# Tuning a minibinder against a host attachment protein

The target is a host attachment protein from Alphaproteobacteria, possibly just one domain of it. The site combines a strand, the loops beyond it and a neighbouring helix rich in charged side chains. The binder is a 69-residue miniprotein with a sheet and a helix. Every structure and binding effect described here is computed, not measured.

Target sequence: MTATKIPADALVFVGDGRKAIFLRNKGTADAPNLEVENVLEHENPSTREQSTDRPGRLYDAGPGHKSGVGYTDWHQIEEDRFAGEIAQALYKAAHKGRFDKLVVVAPPRTLGVLRKEYHKEVADRIVEEVNKDLTGHPVDKIEDVLLNH

Starting binder sequence: SDPDLEVEYDEDRGSYRIEYKGEDVIVFYIEDGGIVFYVYRWADSEVTEEIIDRAREIMREVYEEVLAQ

Modelled complex:
């Protein structure tokens, strides 16, 4: 069994196609203490925000007919776009010197898209990639999973 | 109204960014009669839920201006 070592002061990204959680290890590699620094999350406008004199459309459920783009393609476009925003957020943080080491935790599809989007400054700082979707877990559970991965 | 909320368009990504004192608050895309948007929630920052709500209002105003063109 290979445990993931989270370096002291490492940035930990935990995400999927809808939510990204950015944590900092305030502890040590052997006794991590992850604290949330930022959350990026897709959010639907409220019903009130849809009610204007001009018709608008919320992206809340499956796609309508969009010039030949199917339901699966629409969701894939949204997830790819979100991964691009994650990559941008990581690049901004790396460029500002906000972290030296990064652990990436995400399911395979999210990891795959991120690998194509990372700026070299981010990629060079990645010390571990963990193929799991942990966004729905409290921080102490995330710590436990990563220690016993 | 908060004078520290700024809106920028990113031509490379096709997205709008609303920032508060240099920190991202909302990133959004205007597409085919709708908005897709993401909210940043920074820990230990001056960006409160009230500021995020003001950013949502700005996003809607930008959307309406774009639709009017």
């Amino acid at each position: 069994m290979t445990a993931t070592k989270i370096p002291a002061d490492a940035l930990v990204f935990v995400g999927d196609g809808r939510k990204a959680i950015f944590l900092r290890n305030k502890g040590t590699a052997d006794a991590p203490n992850l604290e949330v620094e930022n959350v990026l999350e897709h959010e639907n406008p409220s019903t009130r925000e849809q009610s204007t004199d001009r018709p608008g459309r919320l992206y809340d459920a499956g796609p309508g007919h969009k010039s030949g783009v199917g339901y699966t393609d629409w969701h894939q476009i949204e997830e790819d776009r979100f991964a691009g925003e994650i990559a941008q957020a990581l690049y901004k943080a790396a460029h500002k010197g906000r972290f030296d080491k990064l652990v990436v935790v995400a399911p395979p599809r999210t990891l795959g898209v991120l690998r194509k989007e990372y700026h070299k400054e981010v990629a060079d700082r990645i010390v571990e990639e963990v193929n799991k979707d942990l966004t729905g877990h409290p921080v102490d559970k995330i710590e436990d999973v990563l220690l016993n991965h | 109204s908060d004078p520290d909320l700024e809106v920028e368009y990113d031509e490379d990504r096709g997205s709008y960014r609303i920032e508060y004192k240099g920190e991202d608050v909302i990133v959004f895309y205007i597409e085919d009669g709708g908005i897709v948007f993401y909210v940043y929630r920074w820990a230990d920052s001056e960006v409160t839920e009230e500021i995020i709500d003001r950013a949502r209002e700005i996003m809607r105003e930008v959307y309406e201006e774009v639709l009017a063109q």

Each variant is made from the running best, initially the starting binder, and compared with it. Mutations are always in the binder.

## The binder's helix and fourth strand

Can you tell whether E64L improves or worsens predicted binding? Neither; it looks neutral. Position 64, on the binder's helix, makes no lasting contact with the target as glutamate or leucine, so the new hydrophobic side chain seems to have nothing to grip. The starting design stays.

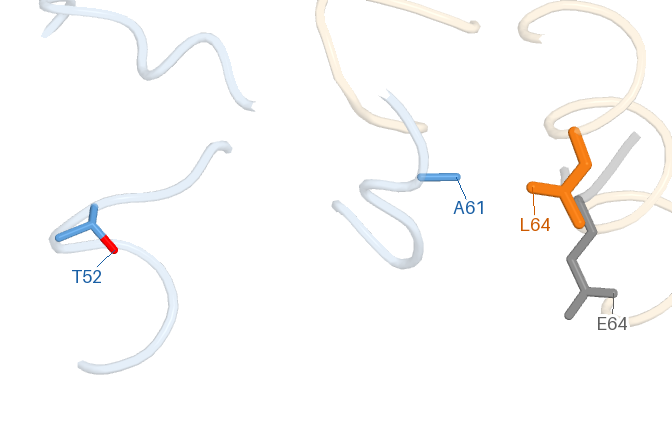
E64L near the target's Thr52 and Ala61, with the old side chain gray, the new one orange and target residues blue. In every panel, a dashed line is a polar contact in that particular model; the description keeps to bonds found in a majority of the models.

Would you class Y38E as affinity-enhancing, affinity-reducing or neutral? Strongly affinity-reducing, by prediction. Tyr38, on the binder's fourth strand, rests against the target's Leu40, Glu41, His42 and Phe82. With glutamate there, no reliable complex emerges. Replacing a broad ring with a charge beside leucine and phenylalanine probably both removes packing and buries a group that prefers water. The mutation is dropped.

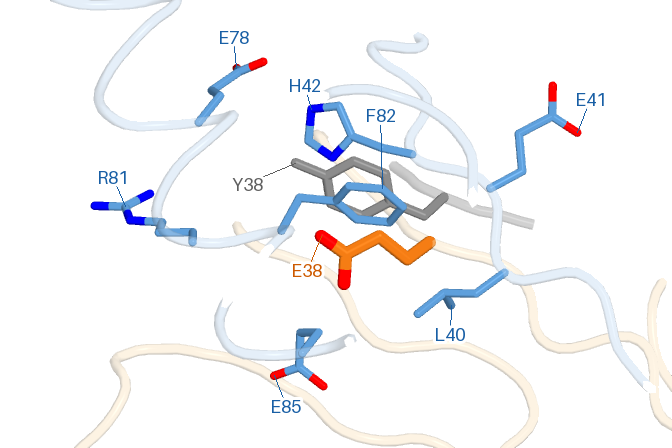
Y38E with the target's Leu40, Glu41, His42 and Phe82.

How does predicted affinity change with F37M? It rises. The binder's Phe37 forms a backbone hydrogen bond with the target's Glu43 and lies against Glu43, Asn44 and Pro45. Methionine keeps all of this except the Asn44 contact, while the binder's Tyr40 gains contact with the target's Ala89. A flexible hydrophobic chain may let the strand settle better than a rigid ring does. F37M is carried forward.

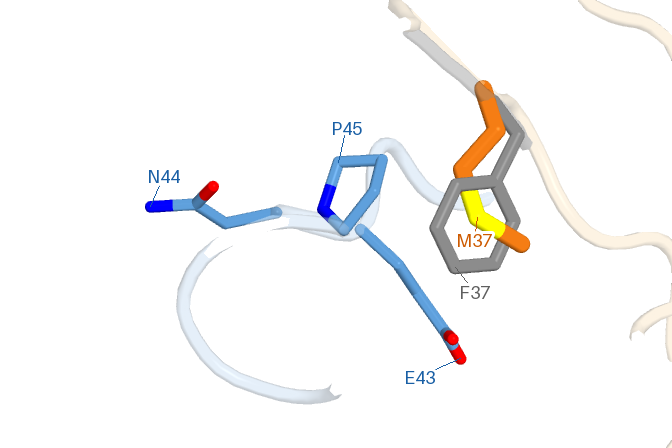
F37M beside the target's Glu43, Asn44 and Pro45.

Hypothetically, would G34E, M37A and Y40F together make the binder better or worse? Much worse in the prediction, which finds no dependable placement. All three sit on the fourth strand. Gly34 has no steady partner, but alanine would shorten the side chain that reaches the target's Pro45. Phenylalanine lacks the hydroxyl with which Tyr40, lying against the target's Leu40 and Ala89, bonds to its Glu85. No single mutation can be blamed, and none is kept.

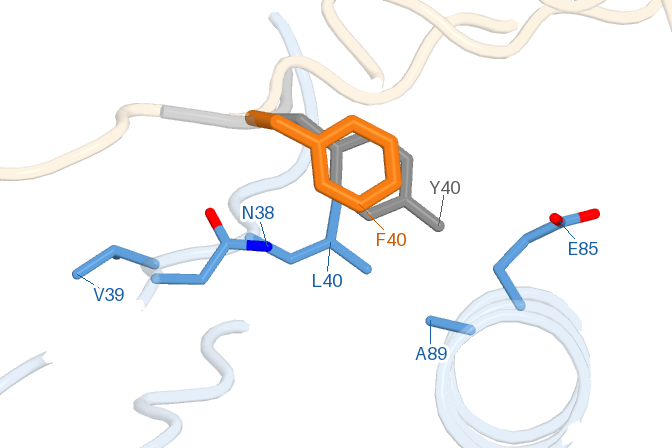
Y40F with the target's Leu40, Glu85 and Ala89.

Do E31D, Y38T and R56Q bring stronger binding than the running best? No, predicted binding weakens sharply, and the binder shifts. On the third strand, Asp31 gives up the salt bridge Glu31 made with the target's Arg81, touching its Trp74 and approaching its like-charged Glu78. Thr38 still meets the target's Leu40 and Phe82 but loses His42. On the helix, Gln56 loses the salt bridge Arg56 made with the target's Glu43. Any of these could contribute, and the set is discarded.

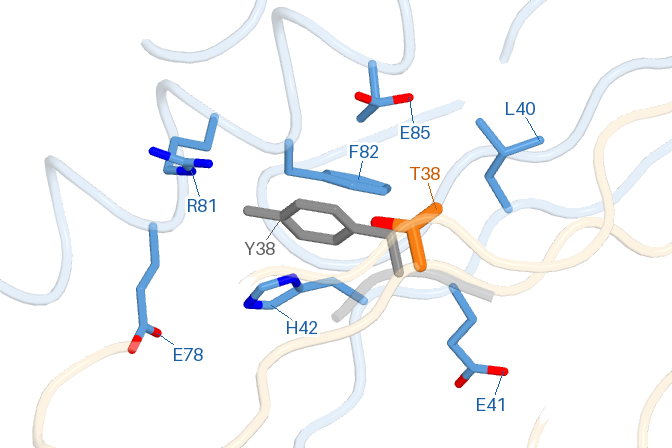
Y38T with the target's Leu40, His42 and Phe82.

## Across the binder's sheet

Do R17N, D24F and W42F improve or worsen predicted binding? They worsen it greatly, leaving the docking uncertain. In the running best, Arg17 on the second strand pairs with the target's Glu85, Asp24 on the third with its Lys92, and Trp42 on the fourth leans on its Asn38. The variant removes the charges behind two salt bridges and shrinks a ring, so the cause cannot be singled out. It is set aside.

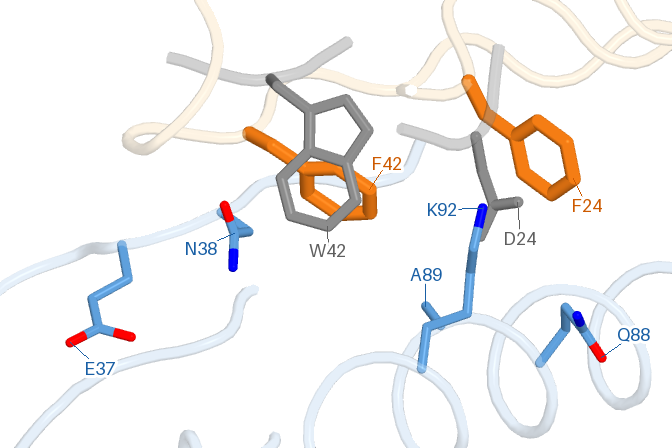
W42F and D24F with the target's Asn38 and Lys92.

Where do D24F, V27I and Y40M fall: enhancing, reducing or neutral for affinity? They are predicted to reduce it heavily, and no convincing complex forms. The binder again loses the Asp24 charge facing the target's Lys92. Val27, against the target's Glu85, grows bulkier, and Tyr40 loses its ring and hydroxyl. Two poor variants now share D24F, which is suggestive, though neither isolates it. The running best stands.

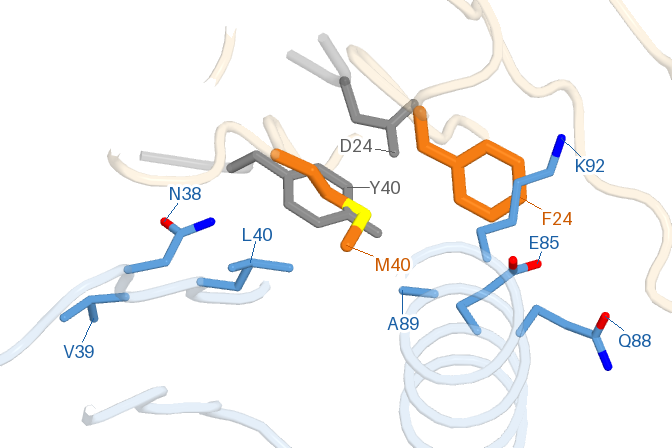
Y40M and D24F with the target's Leu40, Glu85, Ala89 and Lys92.

What happens to predicted affinity with I35T? It falls. Ile35, on the binder's fourth strand, rests on the target's Pro45, whereas threonine only grazes its Gln50. The binder's Tyr38 also loses the target's Leu40, although its Arg13 gains a hydrogen bond to the target's Gln88. Proline's nonpolar ring probably suits isoleucine better than a smaller, polar neighbour. Ile35 stays.

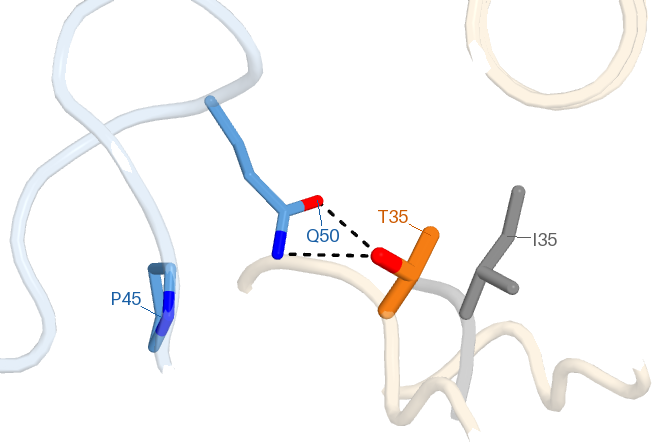
I35T near the target's Pro45 and Gln50.

Would R13Y, V39H and A43V leave the binder better or worse? Far worse, as modelled, with no trustworthy binding position. The binder's loop residue Arg13 touches the target's Gly84. Its Val39 and Ala43 make backbone hydrogen bonds with the target's Glu41 and Glu37, respectively. Larger side chains might crowd this strand pairing, but the three effects cannot be separated. None is retained.

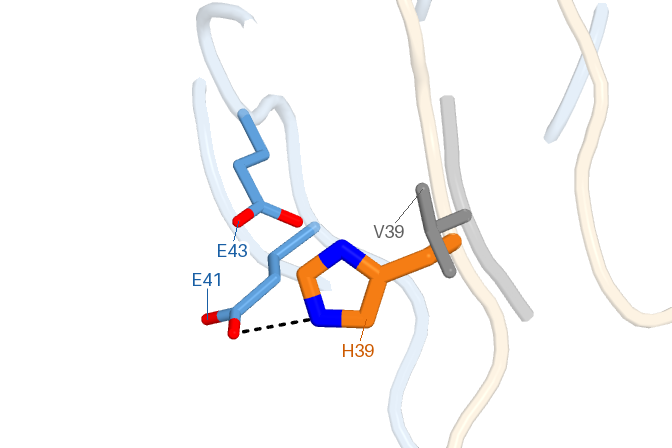
V39H opposite the target's Glu41 and Glu43.

Does combining E31R, G33N and Y40F strengthen binding? No, predicted binding is much weaker, and the complex is unresolved. E31R puts a positive charge where the binder had a salt bridge with the target's Arg81. G33N replaces a loop glycine that has no steady contact but may help the chain turn. Y40F again removes the hydroxyl that bonds to the target's Glu85. Repulsion is plausible but not isolated, and the variant is dropped.

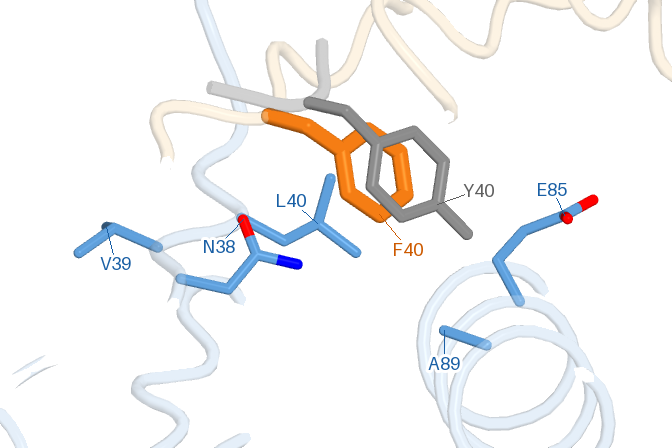
Y40F near the target's Leu40, Glu85 and Ala89.

Can you tell whether R17Y helps or harms predicted binding? It helps. The binder's Arg17 forms a salt bridge with the target's Glu85 but also sits near its positive Lys92. Tyrosine hydrogen-bonds to Glu85 without carrying that charge, a likely reason for the gain. The binder's Arg13 adds contacts with the target's Arg81 and Gln88. The improvement comes even though the binder's Glu19 and Glu31 lose salt bridges and its Tyr40 stops bonding to Glu85. R17Y joins F37M in the running best.

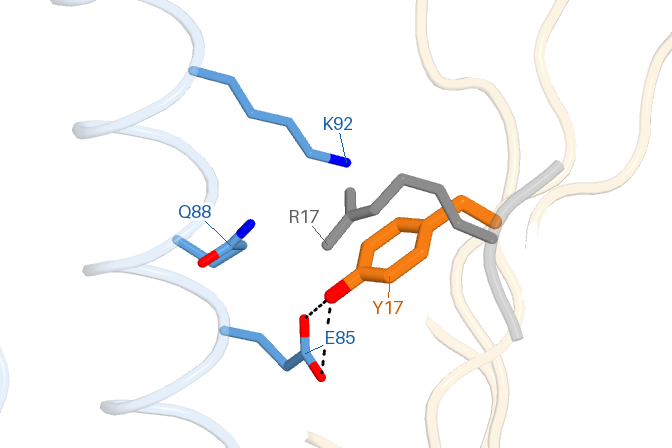
R17Y among the target's Glu85, Gln88 and Lys92.

## The paired strand, the helix and their surroundings

Are V39I, R41L and D53Q together enhancing, reducing or neutral for affinity? Strongly reducing, in the prediction. The binder's Ile39 and Leu41 keep their backbone hydrogen bonds, but leucine cannot replace the salt bridge from Arg41 to the target's Glu43. Helix position 53 has no steady contact either way. The binder shifts, and its Ile35 loses backbone bonds to the target's Tyr59 and Ala61. The missing charge may matter, though it is not tested alone. The set is rejected.

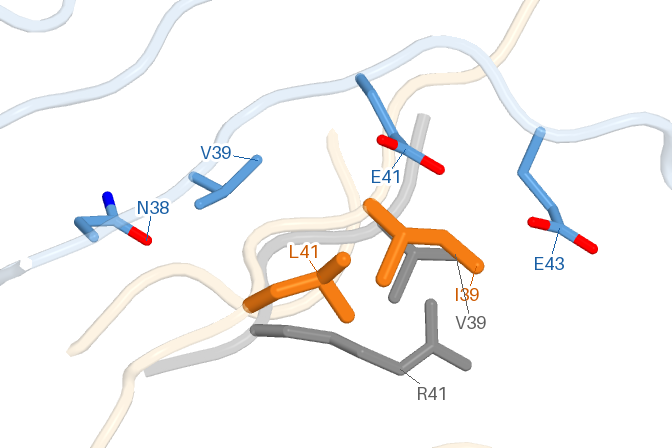
R41L and V39I with the target's Asn38, Val39, Glu41 and Glu43.

How does predicted affinity respond to D53P, R56M and R60H? It falls steeply, and no credible docking remains. All three lie on the binder's helix. Asp53 has no steady partner, but proline can disrupt a helix. Methionine cannot make the Arg56 salt bridge to the target's Glu43, and histidine changes the side chain resting on its Leu58. Either fold or contacts could be responsible. Nothing is kept.

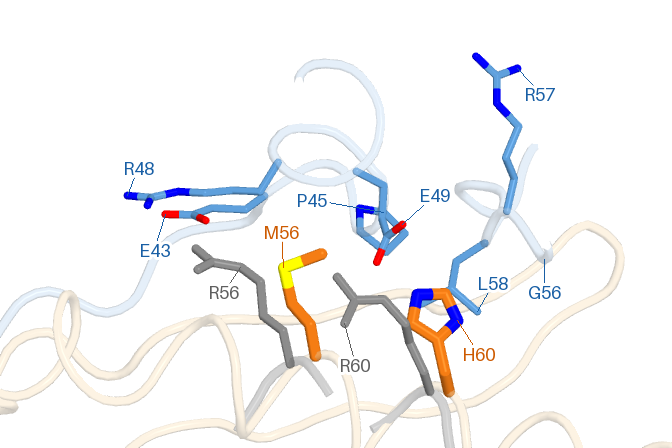
R60H and R56M, laid onto the earlier design's pose, with the target's Glu43, Arg48 and Leu58.

Hypothetically, would Y17K make the binder better or worse? Much worse, by prediction. Lysine loses the tyrosine's hydrogen bond to the target's Glu85 and puts positive charge back near its Lys92, without the salt bridge arginine made. The binder's Glu19 and Glu31 regain their salt bridges, but these do not rescue it. All three residues tried here fit a preference for reaching Glu85 without a positive charge. Tyr17 stays.

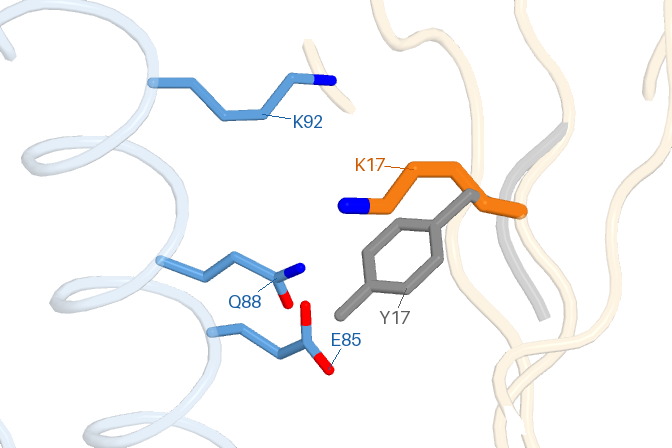
Y17K with the target's Glu85, Gln88 and Lys92.

Does E46D give stronger binding than the running best? No, predicted binding is about the same. This binder loop position has no steady contact with either acidic side chain, so shortening it appears to matter little. Glu46 remains.

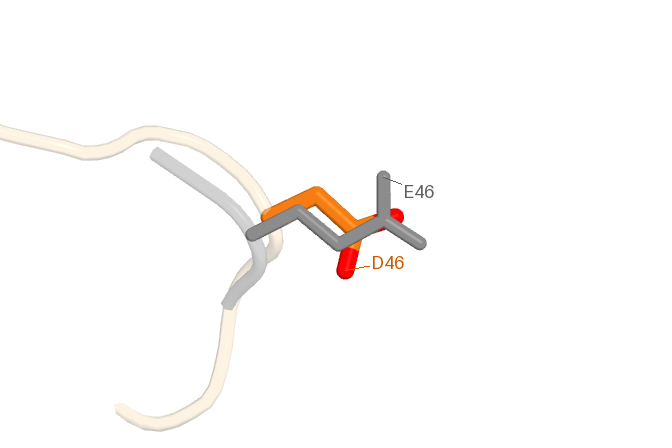
E46D, with no target residue close enough to draw.

Does R60V improve or worsen predicted binding? Neither, to any clear degree. From the binder's helix, valine touches the target's Leu58 as arginine did, and also meets its Glu49. Elsewhere, the binder's Asp32 gains a salt bridge with the target's Lys66, while its Tyr38 loses a hydrogen bond to the target's Glu78. The contact with Leu58 seems not to need a charge. The running best keeps Arg60.

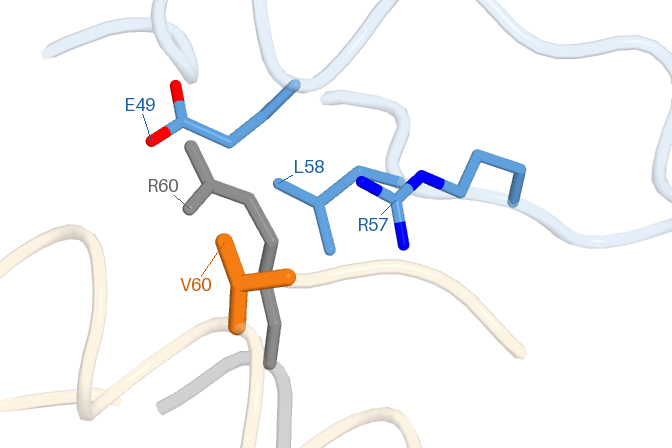
R60V with the target's Glu49, Arg57 and Leu58.

## Facing the target's helix

How would you categorise V36L, Y40F and I51V: enhancing, reducing or neutral? Affinity-enhancing, as computed. On the fourth strand, Leu36 lies against the target's Arg81, where valine touched its Glu78. Phe40 keeps the contact with the target's Leu40, and helix position 51 has no steady partner before or after. The binder's Tyr17 and Tyr29 now press against the target's Glu85, with Tyr29 adding a hydrogen bond, while its Arg13 and Gly14 lose backbone bonds to Arg81.

Tyr40 had already stopped bonding to Glu85, which may make its hydroxyl dispensable in this background. No one mutation earns the credit, and all three are carried forward.

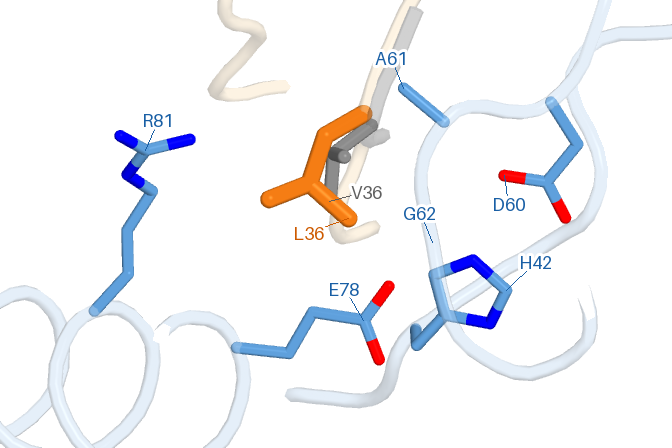
V36L with the target's His42, Glu78 and Arg81.

What change in predicted affinity follows S15R? It falls. Ser15, on the binder's second strand, only brushes the target's Glu85, and arginine makes a salt bridge with it. However, the binder's Arg13 loses its own bridge to Glu85, and Tyr17 loses both its hydrogen bond and its packing there. The new arginine appears to displace existing partners. Ser15 stays.

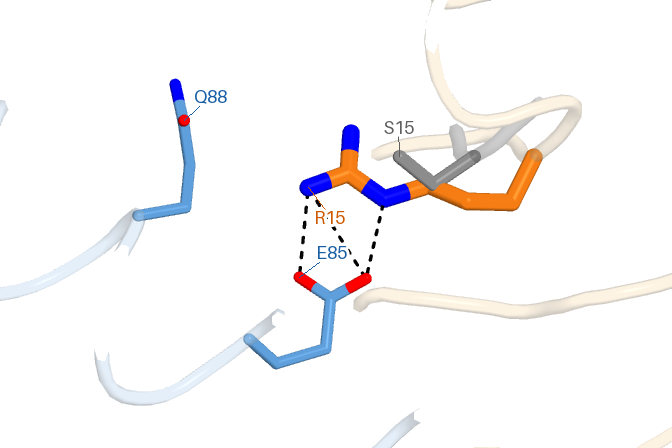
S15R beside the target's Glu85 and Gln88.

## The whole interface

The best design overall carries R17Y, V36L, F37M, Y40F and I51V. It is predicted to bind far better than the starting design, with a confidently modelled interface.

Final binder sequence: SDPDLEVEYDEDRGSYYIEYKGEDVIVFYIEDGGILMYVFRWADSEVTEEVIDRAREIMREVYEEVLAQ

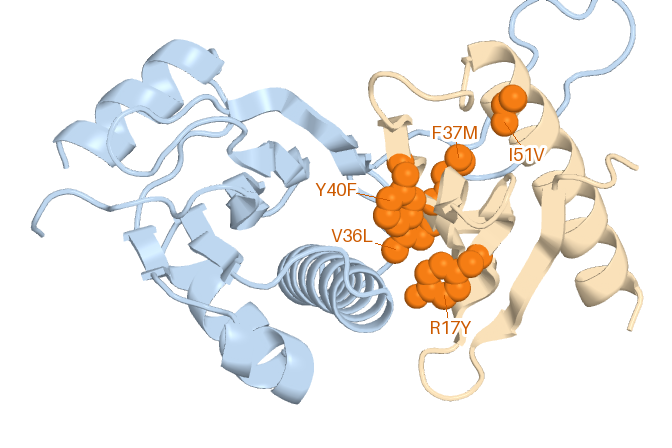
The final complex, with the target pale blue, the binder pale orange and side chains that differ from the start as orange spheres.

## What this target wants

The predictions favor a binder strand whose backbone pairs with the target, through positions 37, 39, 41 and 43 along the target's Glu37 to Glu43, and through position 35 at its Tyr59 and Ala61. They favor nonpolar side chains at 35 and 37 against the target's Pro45, with methionine preferred to phenylalanine at 37, and tyrosine at 38 against its Leu40, His42 and Phe82. Leu36 and Phe40 suit the binder too, though they succeed only as part of a group.

At the target's Glu85, the predictions favor an uncharged hydrogen-bonding ring at binder position 17, alongside Arg13 and Tyr29, with 15 kept small. The best design also matches charges, with Asp24 at the target's Lys92, Glu31 at its Arg81, and Arg41 and Arg56 at its Glu43, though none is tested alone.

The predictions argue against an acid at binder position 38, a small polar residue at 35, positive charge at 17, and an arginine at 15 competing for Glu85. The substitutions tried alone at 46, 60 and 64 make little predicted difference.